Researcher: A tryptophan lies exposed on a strand of our target, a bacterial CSD domain-containing protein, among other aromatic side chains and several lysines.

The target sequence is: MSVNGKVKWFNGTKGYGFIAREDKEKDVFVHISAVKAAGLNALKQGEDVIFDVDIAAKGPCAVNLQKTDILPHESK

The starting antibody Fv is: VH: QITLKESGPTLVKPTQTLTLTCTFSGFSLSTENVGDSWIRQPPGKALEWLASIYSSDYKDYNPSLKSRLTVTKDTSKNQVVLTMTNMDPVDTATYYCARSDDDDDDYWGQGTLVTVSS VL: DIQMTQSPSSLSTSVGDRVTITCRASQDIMNILAWYQQKPGKAPKLLIYDATSLQSGVASRFSGSGSGTDFTFTISSLQPEDVATYFCQQSFDLPRTFGQGTKLEIK

Predicted starting complex, target first:
Amino acid sequence: MSVNGKVKWFNGTKGYGFIAREDKEKDVFVHISAVKAAGLNALKQGEDVIFDVDIAAKGPCAVNLQKTDILPHESK
Amino acid sequence: QITLKESGPTLVKPTQTLTLTCTFSGFSLSTENVGDSWIRQPPGKALEWLASIYSSDYKDYNPSLKSRLTVTKDTSKNQVVLTMTNMDPVDTATYYCARSDDDDDDYWGQGTLVTVSS
Amino acid sequence: DIQMTQSPSSLSTSVGDRVTITCRASQDIMNILAWYQQKPGKAPKLLIYDATSLQSGVASRFSGSGSGTDFTFTISSLQPEDVATYFCQQSFDLPRTFGQGTKLEIK
Repeated sequence: MSVNGKVKWFNGTKGYGFIAREDKEKDVFVHISAVKAAGLNALKQGEDVIFDVDIAAKGPCAVNLQKTDILPHESK
Repeated sequence: QITLKESGPTLVKPTQTLTLTCTFSGFSLSTENVGDSWIRQPPGKALEWLASIYSSDYKDYNPSLKSRLTVTKDTSKNQVVLTMTNMDPVDTATYYCARSDDDDDDYWGQGTLVTVSS
Repeated sequence: DIQMTQSPSSLSTSVGDRVTITCRASQDIMNILAWYQQKPGKAPKLLIYDATSLQSGVASRFSGSGSGTDFTFTISSLQPEDVATYFCQQSFDLPRTFGQGTKLEIK
């Protein structure tokens, strides 16, 4: 189930950050591995993203990440 | 060089609204990944995180207190304001503001004791 | 809410001794754990972040280890100025939560 969110903060040296969910649920942890899997090197605070929440053994984290801060419903 | 200071009333009556101001220098809330956090400590008890506000104006609140808390900022004055409604004697605590860097509170104000009593 | 349980609640030992304090999280928090020192009447001071990283300006006798749910804070050789209460704190999930503290005293 895809969720829209905005990057709360991300630190590439620490290798993680948090995304604030648009649906007002708790912030979601994002690991740099998910960022790299999306073809990105880093995230910046305030960027719009869409992602799935994986509730695996370590608890909820963002996977299948994509940036959406440039009109997510259009091919631009 | 980085300093924070809490100001506001030290005595409030039950049901009143508490307003505290954090005035800081040596950093800006326009800096990426920096925030300002409010934490309280009842006498002799553990610290309790209340709220954080970030350069993006994003805000996190302790869910157990969210209906009572509002945090706002004035970047031009280097100030953050916490408002807590419906104060009760159990809210008696030392209230701190702190700079948060990646949600680690690396610089703290001296704290201000707020007593809630009739 | 993630509960942080510290052990021991208090500790009395001698200058020069090795001090070990533990912190257990009620669920996996990866390495997203900090250690703070608080002296009486003072604000907390950040010592360790991300479980093992020493904050700038903090003495090298302080260290941290662990990940997941079990974390350890160590003072390699206790100094008189280390008398304080020590807290762990997680910031993996909201609300951010602190341990109840370990009061450290000199015999």

Modeller: Every structure and outcome here is computed, and none has been tested experimentally. Binder residues carry HC or LC for heavy or light chain, and unprefixed residues belong to the target. Numbering runs sequentially along each chain, without an antibody scheme.

Researcher: With the starting Fv as our template, what is the expected outcome of HC Y54N with LC R96W?

Modeller: Binding is likely much impaired. In the template, HC Y54 in CDR-H2 rests against target K8, while LC R96 in CDR-L3 has no stable partner. The new design has no reliable pose, and neither swap can be blamed alone.

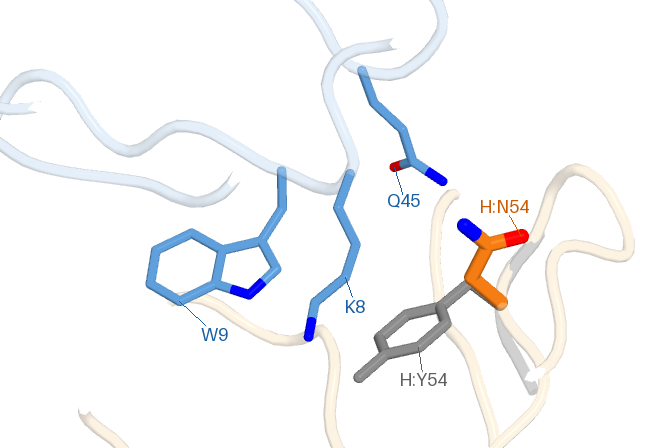
HC Y54N is overlaid on the template's pose near target K8, W9 and Q45, with the old side chain gray, the new one orange and target residues blue. Dashes in these pictures mark polar contacts in a single prediction; the discussion ignores those that don't recur across predictions.

Researcher: Is the binder improved by HC N33L?

Modeller: It appears not; predicted binding worsens. HC N33 in CDR-H1 lies against W9 and hydrogen-bonds to the F10 backbone, while its own backbone bonds to Q45. Leucine keeps none of this, and neighbouring HC E32 loses its bond to Q45. The small polar amide probably helps seat the loop.

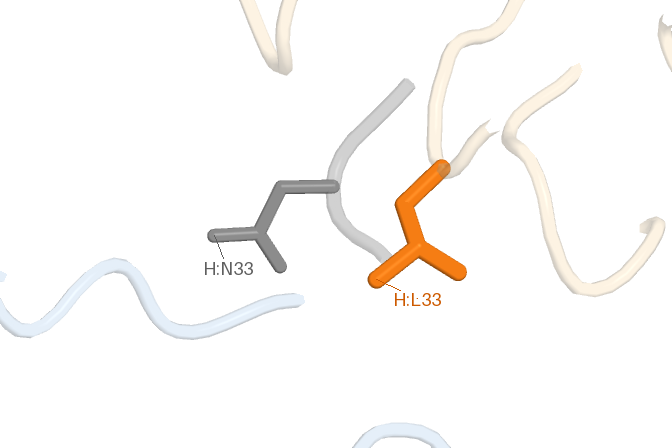
HC N33L is shown with the old binder laid onto the new pose.

Researcher: What happens to affinity with HC D102M?

Modeller: Predicted affinity falls sharply. This CDR-H3 aspartate nestles against W9, N11 and K14, with a hydrogen bond to N11 and a salt bridge to K14. Methionine leaves the pose uncertain, plausibly because a neutral, greasy chain cannot replace those polar interactions.

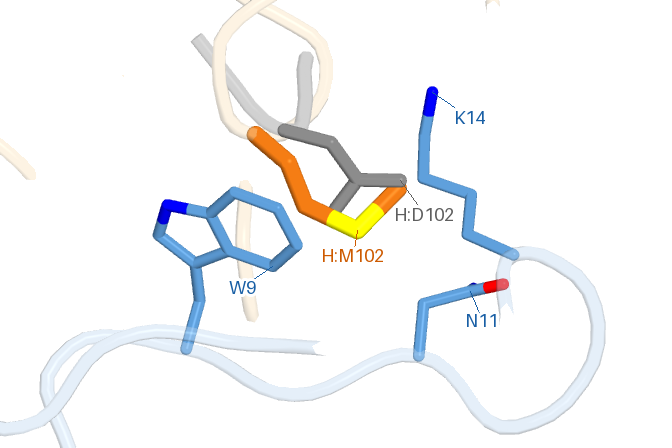
HC D102M is shown with target W9, N11 and K14.

Researcher: Imagine the template with only HC D103W changed. How does it compare?

Modeller: Its expected affinity is far lower. HC D103, also in CDR-H3, forms a salt bridge with K8 and touches and hydrogen-bonds to W9. No dependable pose emerges with tryptophan, which removes the charge and may be too bulky here.

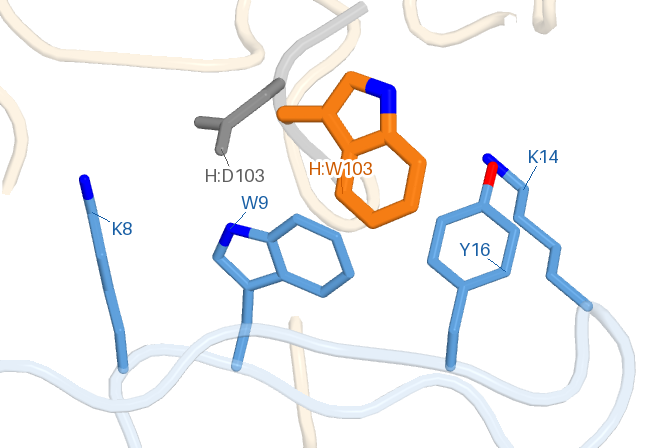
HC D103W is shown with target K8, W9, K14 and Y16.

Researcher: With HC Y54W and HC Y58K, would the binder hold on more firmly?

Modeller: No, far less firmly, by prediction. Both CDR-H2 tyrosines lean on K8, and HC Y58 also meets A20 and hydrogen-bonds to D27. A lysine near K8 could be repelled, and tryptophan could crowd the loop, but the pose is unresolved and the effects cannot be separated.

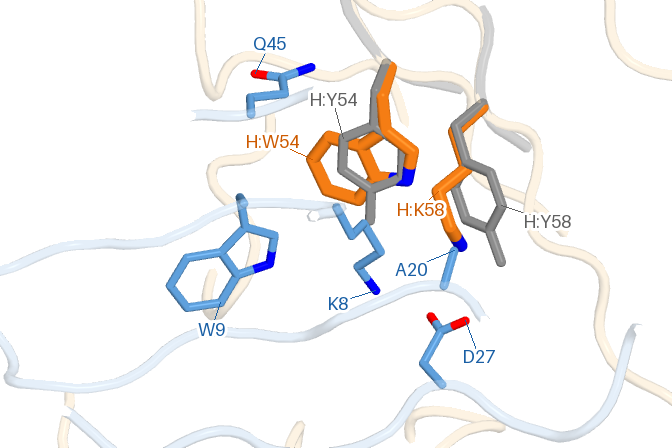
HC Y58K and HC Y54W are overlaid on the template's pose near target K8, W9, A20, D27 and Q45.

Researcher: Would HC Y54L improve our hit?

Modeller: No, it is predicted to be a lateral change, so the template stays. Leucine rests against K8 as tyrosine does, and LC M30 picks up contact with K58. The aromatic ring seems dispensable here.

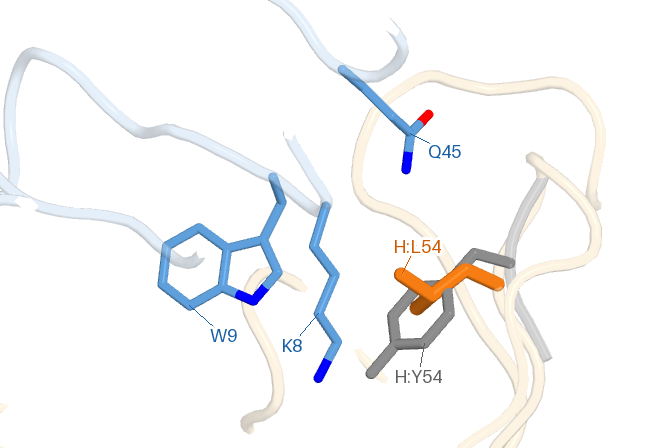
HC Y54L is shown with target K8, W9 and Q45.

Researcher: What outcome is expected for HC E32W?

Modeller: Binding is likely impaired. HC E32 in CDR-H1 lies along Q45 and hydrogen-bonds to its backbone. With tryptophan the binder has no well-defined placement, suggesting that a large ring suits this polar contact poorly.

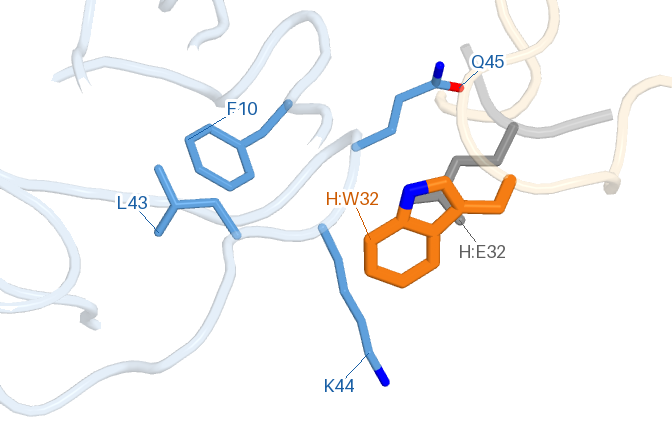
HC E32W is shown with target F10, L43, K44 and Q45.

Researcher: Is the binder improved by HC Y54N with LC M30R?

Modeller: It appears so; predicted binding strengthens, and this design becomes the template. HC N54 trades tyrosine's packing against K8 for a hydrogen bond to the K8 backbone. In CDR-L1, LC R30 keeps methionine's contact with F29 and also reaches K58, while LC I32 gains F18. Either swap, or both, could be responsible.

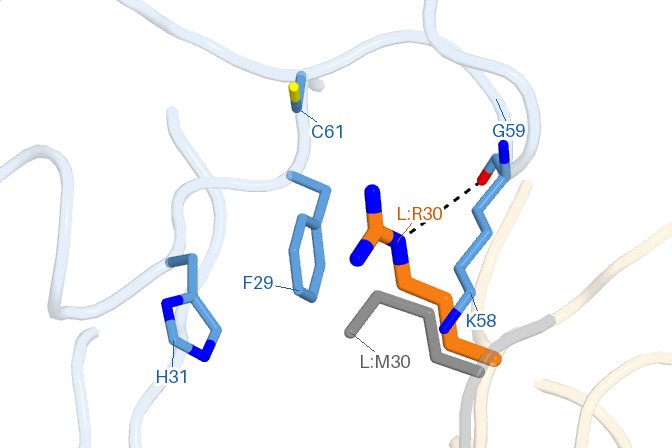
LC M30R is shown with target F29, H31, K58, G59 and C61.

Researcher: What happens to affinity when HC D105L is introduced?

Modeller: Computed affinity rises, and the swap joins the template. Neither side chain at this CDR-H3 position consistently touches the target. Elsewhere, HC S56 loses a hydrogen bond to Q45 and LC R96 comes near the similarly charged K8, so the contacts do not explain the gain.

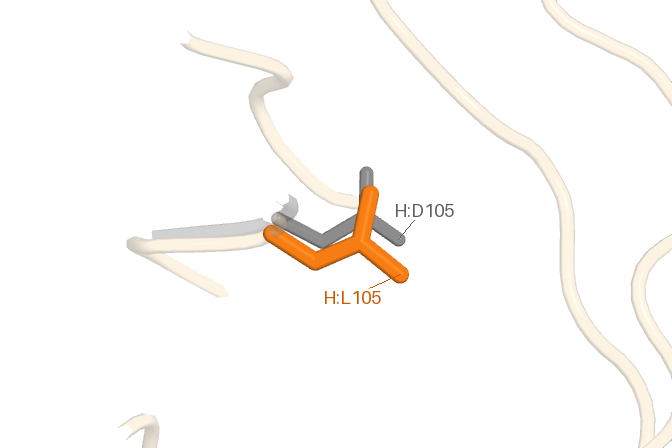
HC D105L is shown in close-up.

Researcher: How would a design differing only by LC R30Q compare?

Modeller: Its predicted affinity is much lower. Glutamine still meets F29 but loses K58. Arginine and lysine are both positive, so arginine's advantage there may lie in its longer reach across the surface.

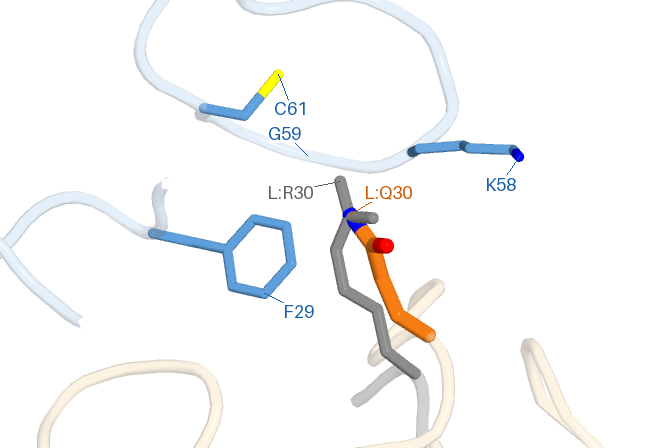
LC R30Q is shown with target F29, K58, G59 and C61.

Researcher: Would LC D50Y give a firmer hold?

Modeller: No, the modelled hold is weaker. LC D50 in CDR-L2 touches K14 and Y16 and hydrogen-bonds to the latter. Tyrosine keeps only the packing against Y16, and LC L94 loses its backbone bond to K26. New light-chain contacts with G59, P60 and C61 apparently fail to compensate.

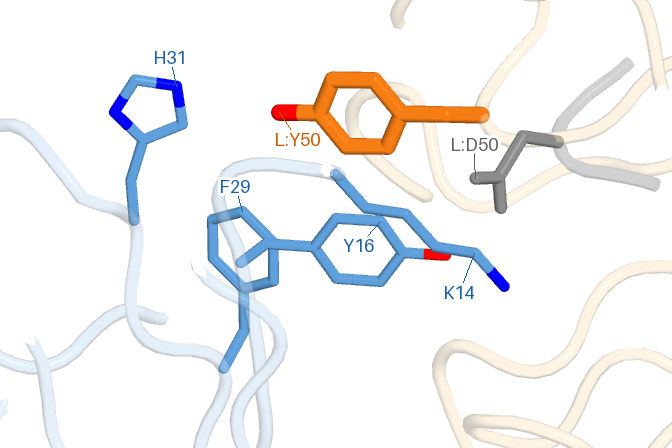
LC D50Y is shown with target K14, Y16, F29 and H31.

Researcher: Would moving to HC G35E improve our hit?

Modeller: No, a setback is predicted. This CDR-H1 glycine has no lasting target contact, and glutamate only grazes K8. Meanwhile K14 switches its salt bridge from HC D102 to LC D50 and loses contact with framework residue LC Y49. There may be little room for a charged side chain, though the contacts leave the cause unclear.

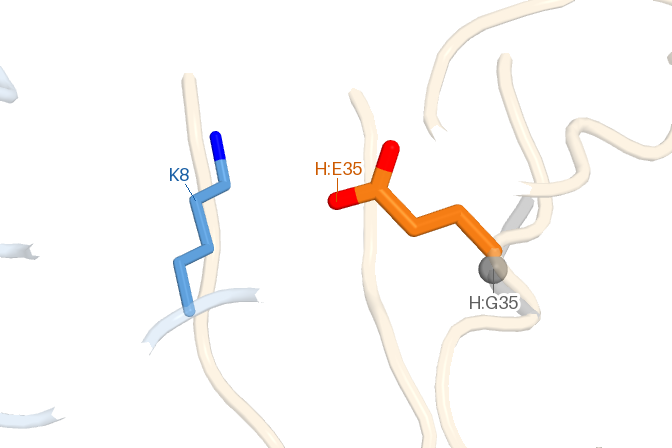
HC G35E is shown with target K8.

Researcher: What is the expected outcome of HC E32Q?

Modeller: Binding is likely comparable, and the template keeps glutamate. Glutamine preserves the hydrogen bond to the Q45 backbone while giving up packing against K44 and Q45. The negative charge therefore seems unnecessary.

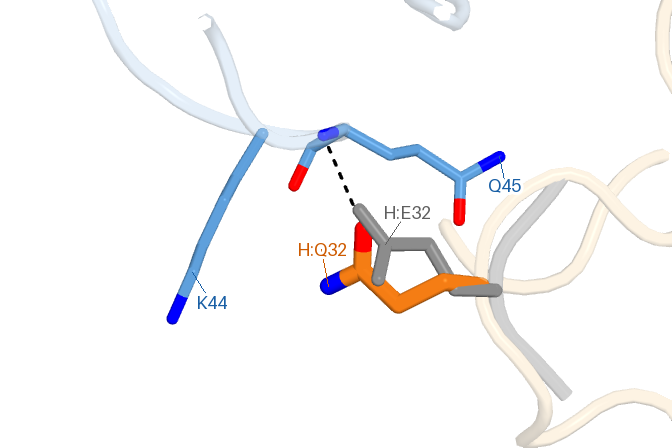
HC E32Q is shown with target K44 and Q45.

Researcher: Is the binder improved by HC S56N with LC D93W?

Modeller: It appears not; predicted binding worsens greatly. In the template, HC S56 in CDR-H2 touches Q45, and LC D93 in CDR-L3 forms a salt bridge with K26. The binder now sits differently, with HC N56 bonding to the K14 backbone and LC W93 lying against L40 and I70. LC L94 also lets go of K26. Losing that anchor may matter, but neither swap is isolated.

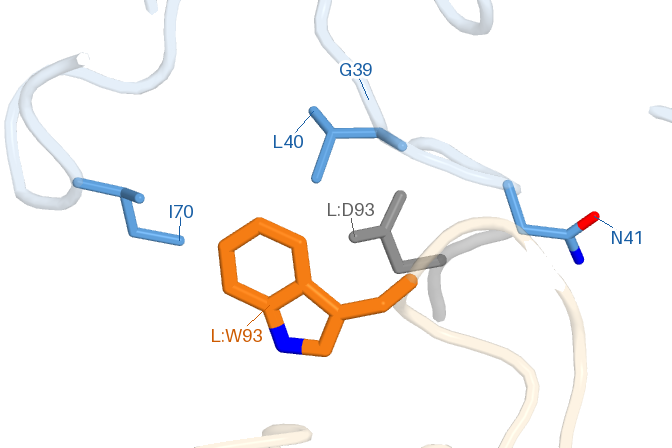
LC D93W is shown near target G39, L40, N41 and I70, with the old binder laid onto the new pose.

Researcher: What happens to affinity with LC R96W alone?

Modeller: Predicted affinity rises, and the swap enters the template. Tryptophan makes no persistent target contact, but it removes a positive charge near K8, which probably relieves repulsion. K14 also trades its salt bridge from HC D102 to LC D50. The same swap fares very poorly alongside HC Y54N in the starting Fv, so the surrounding sequence seems to matter: this template also has LC R30 and HC L105.

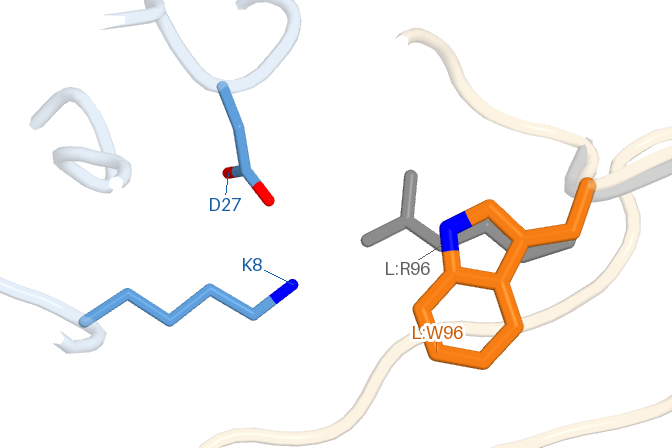
LC R96W is shown with target K8 and D27.

Researcher: Imagine adding HC E32R and LC R30S. How does affinity compare?

Modeller: It is expected to be far lower. HC R32 keeps glutamate's contacts with Q45, whereas LC S30 loses F29 and K58, and LC Y49 parts from K14. Given the result for LC R30Q, the short serine is the likelier cause, although this pair cannot establish that.

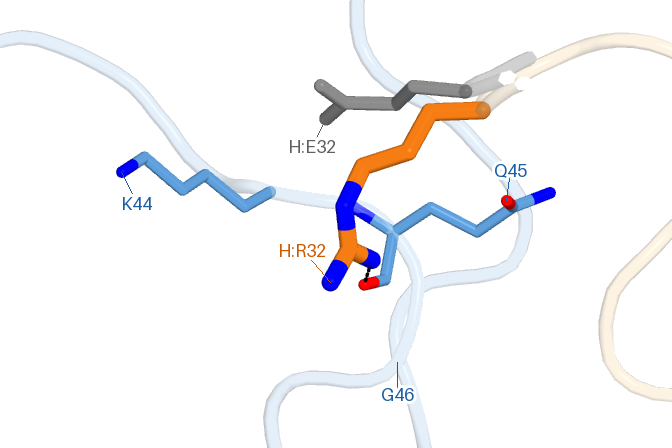
HC E32R is shown with target K44, Q45 and G46.

Researcher: With HC S55W, would the binder grip more firmly?

Modeller: No, less firmly, according to the prediction. This CDR-H2 serine hydrogen-bonds to Q45, while tryptophan merely rests against it. HC E32 also loses Q45, and HC N33 loses W9, suggesting that the bulky ring displaces CDR-H1.

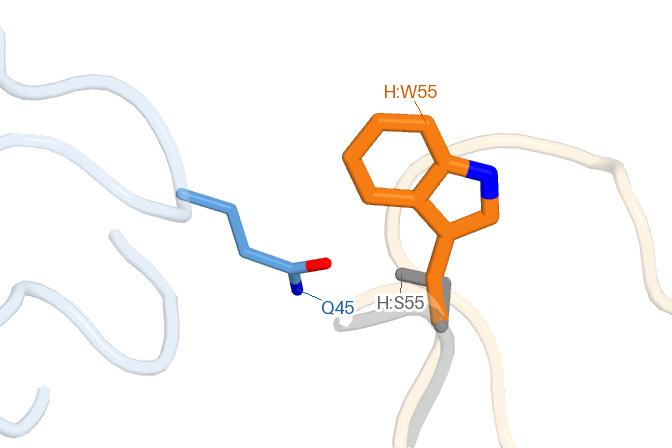
HC S55W is shown with target Q45.

Researcher: Would HC D103M with LC D50W improve our hit?

Modeller: No, a large setback is predicted. HC M103 still touches W9 but lacks aspartate's hydrogen bond to it. LC W50 lies against T13 and K14, giving up the salt bridge to K14 and the bond to Y16. New hydrogen bonds form elsewhere, to Q45 and K14, while LC L94 loses its bond to K26. Replacing polar pairing with packing probably hurts, though each swap's share is unknown.

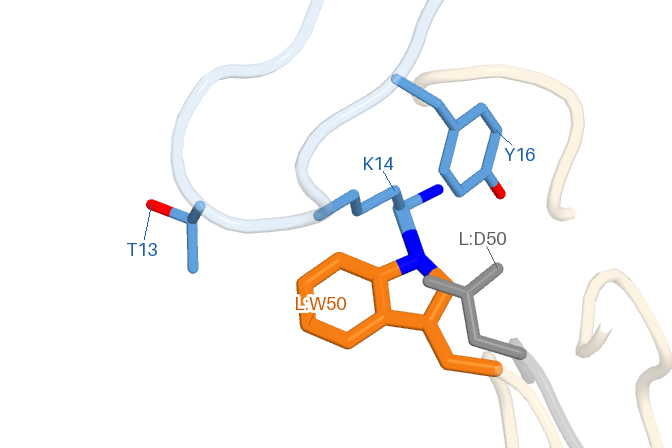
LC D50W is shown with target T13, K14 and Y16.

Researcher: Which design is best overall?

Modeller: The one carrying HC Y54N, HC D105L, LC M30R and LC R96W. It is predicted to bind far better than the start, with moderate confidence in its modelled interface.

Its sequence is: VH: QITLKESGPTLVKPTQTLTLTCTFSGFSLSTENVGDSWIRQPPGKALEWLASINSSDYKDYNPSLKSRLTVTKDTSKNQVVLTMTNMDPVDTATYYCARSDDDDLDYWGQGTLVTVSS VL: DIQMTQSPSSLSTSVGDRVTITCRASQDIRNILAWYQQKPGKAPKLLIYDATSLQSGVASRFSGSGSGTDFTFTISSLQPEDVATYFCQQSFDLPWTFGQGTKLEIK

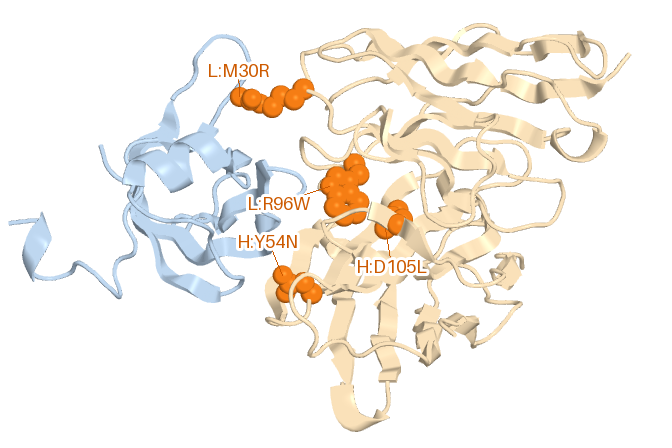
The whole final complex shows the target in pale blue, the binder in pale orange and the side chains that differ from the start as orange spheres.

Researcher: What does this target want from a binder?

Modeller: The predictions favor compact polar side chains around W9: asparagine at HC 33 and aspartates at HC 102 and HC 103. They favor acidic partners for several lysines, with LC D50 and HC D104 at K14, HC D60 at K8 and LC D93 at K26, although of these only LC D50 is changed alone. Near Q45, they favor a small serine at HC 55 and glutamate or glutamine at HC 32.

The aromatic patch of Y16, F18 and F29 is covered by hydrophobic LC I32 and LC F92, with a long arginine at LC 30 spanning F29 and K58. HC Y58 lies against K8 and A20, while HC 54 accepts tyrosine, leucine or, in a suitable background, asparagine. Uncharged residues at HC 105 and LC 96 help in the later templates without steadily touching the target.

The predictions argue against shortening LC R30, putting glutamate at HC 35, or replacing the hydrogen-bonding residues around W9, Y16 and Q45 with bulky hydrophobic ones.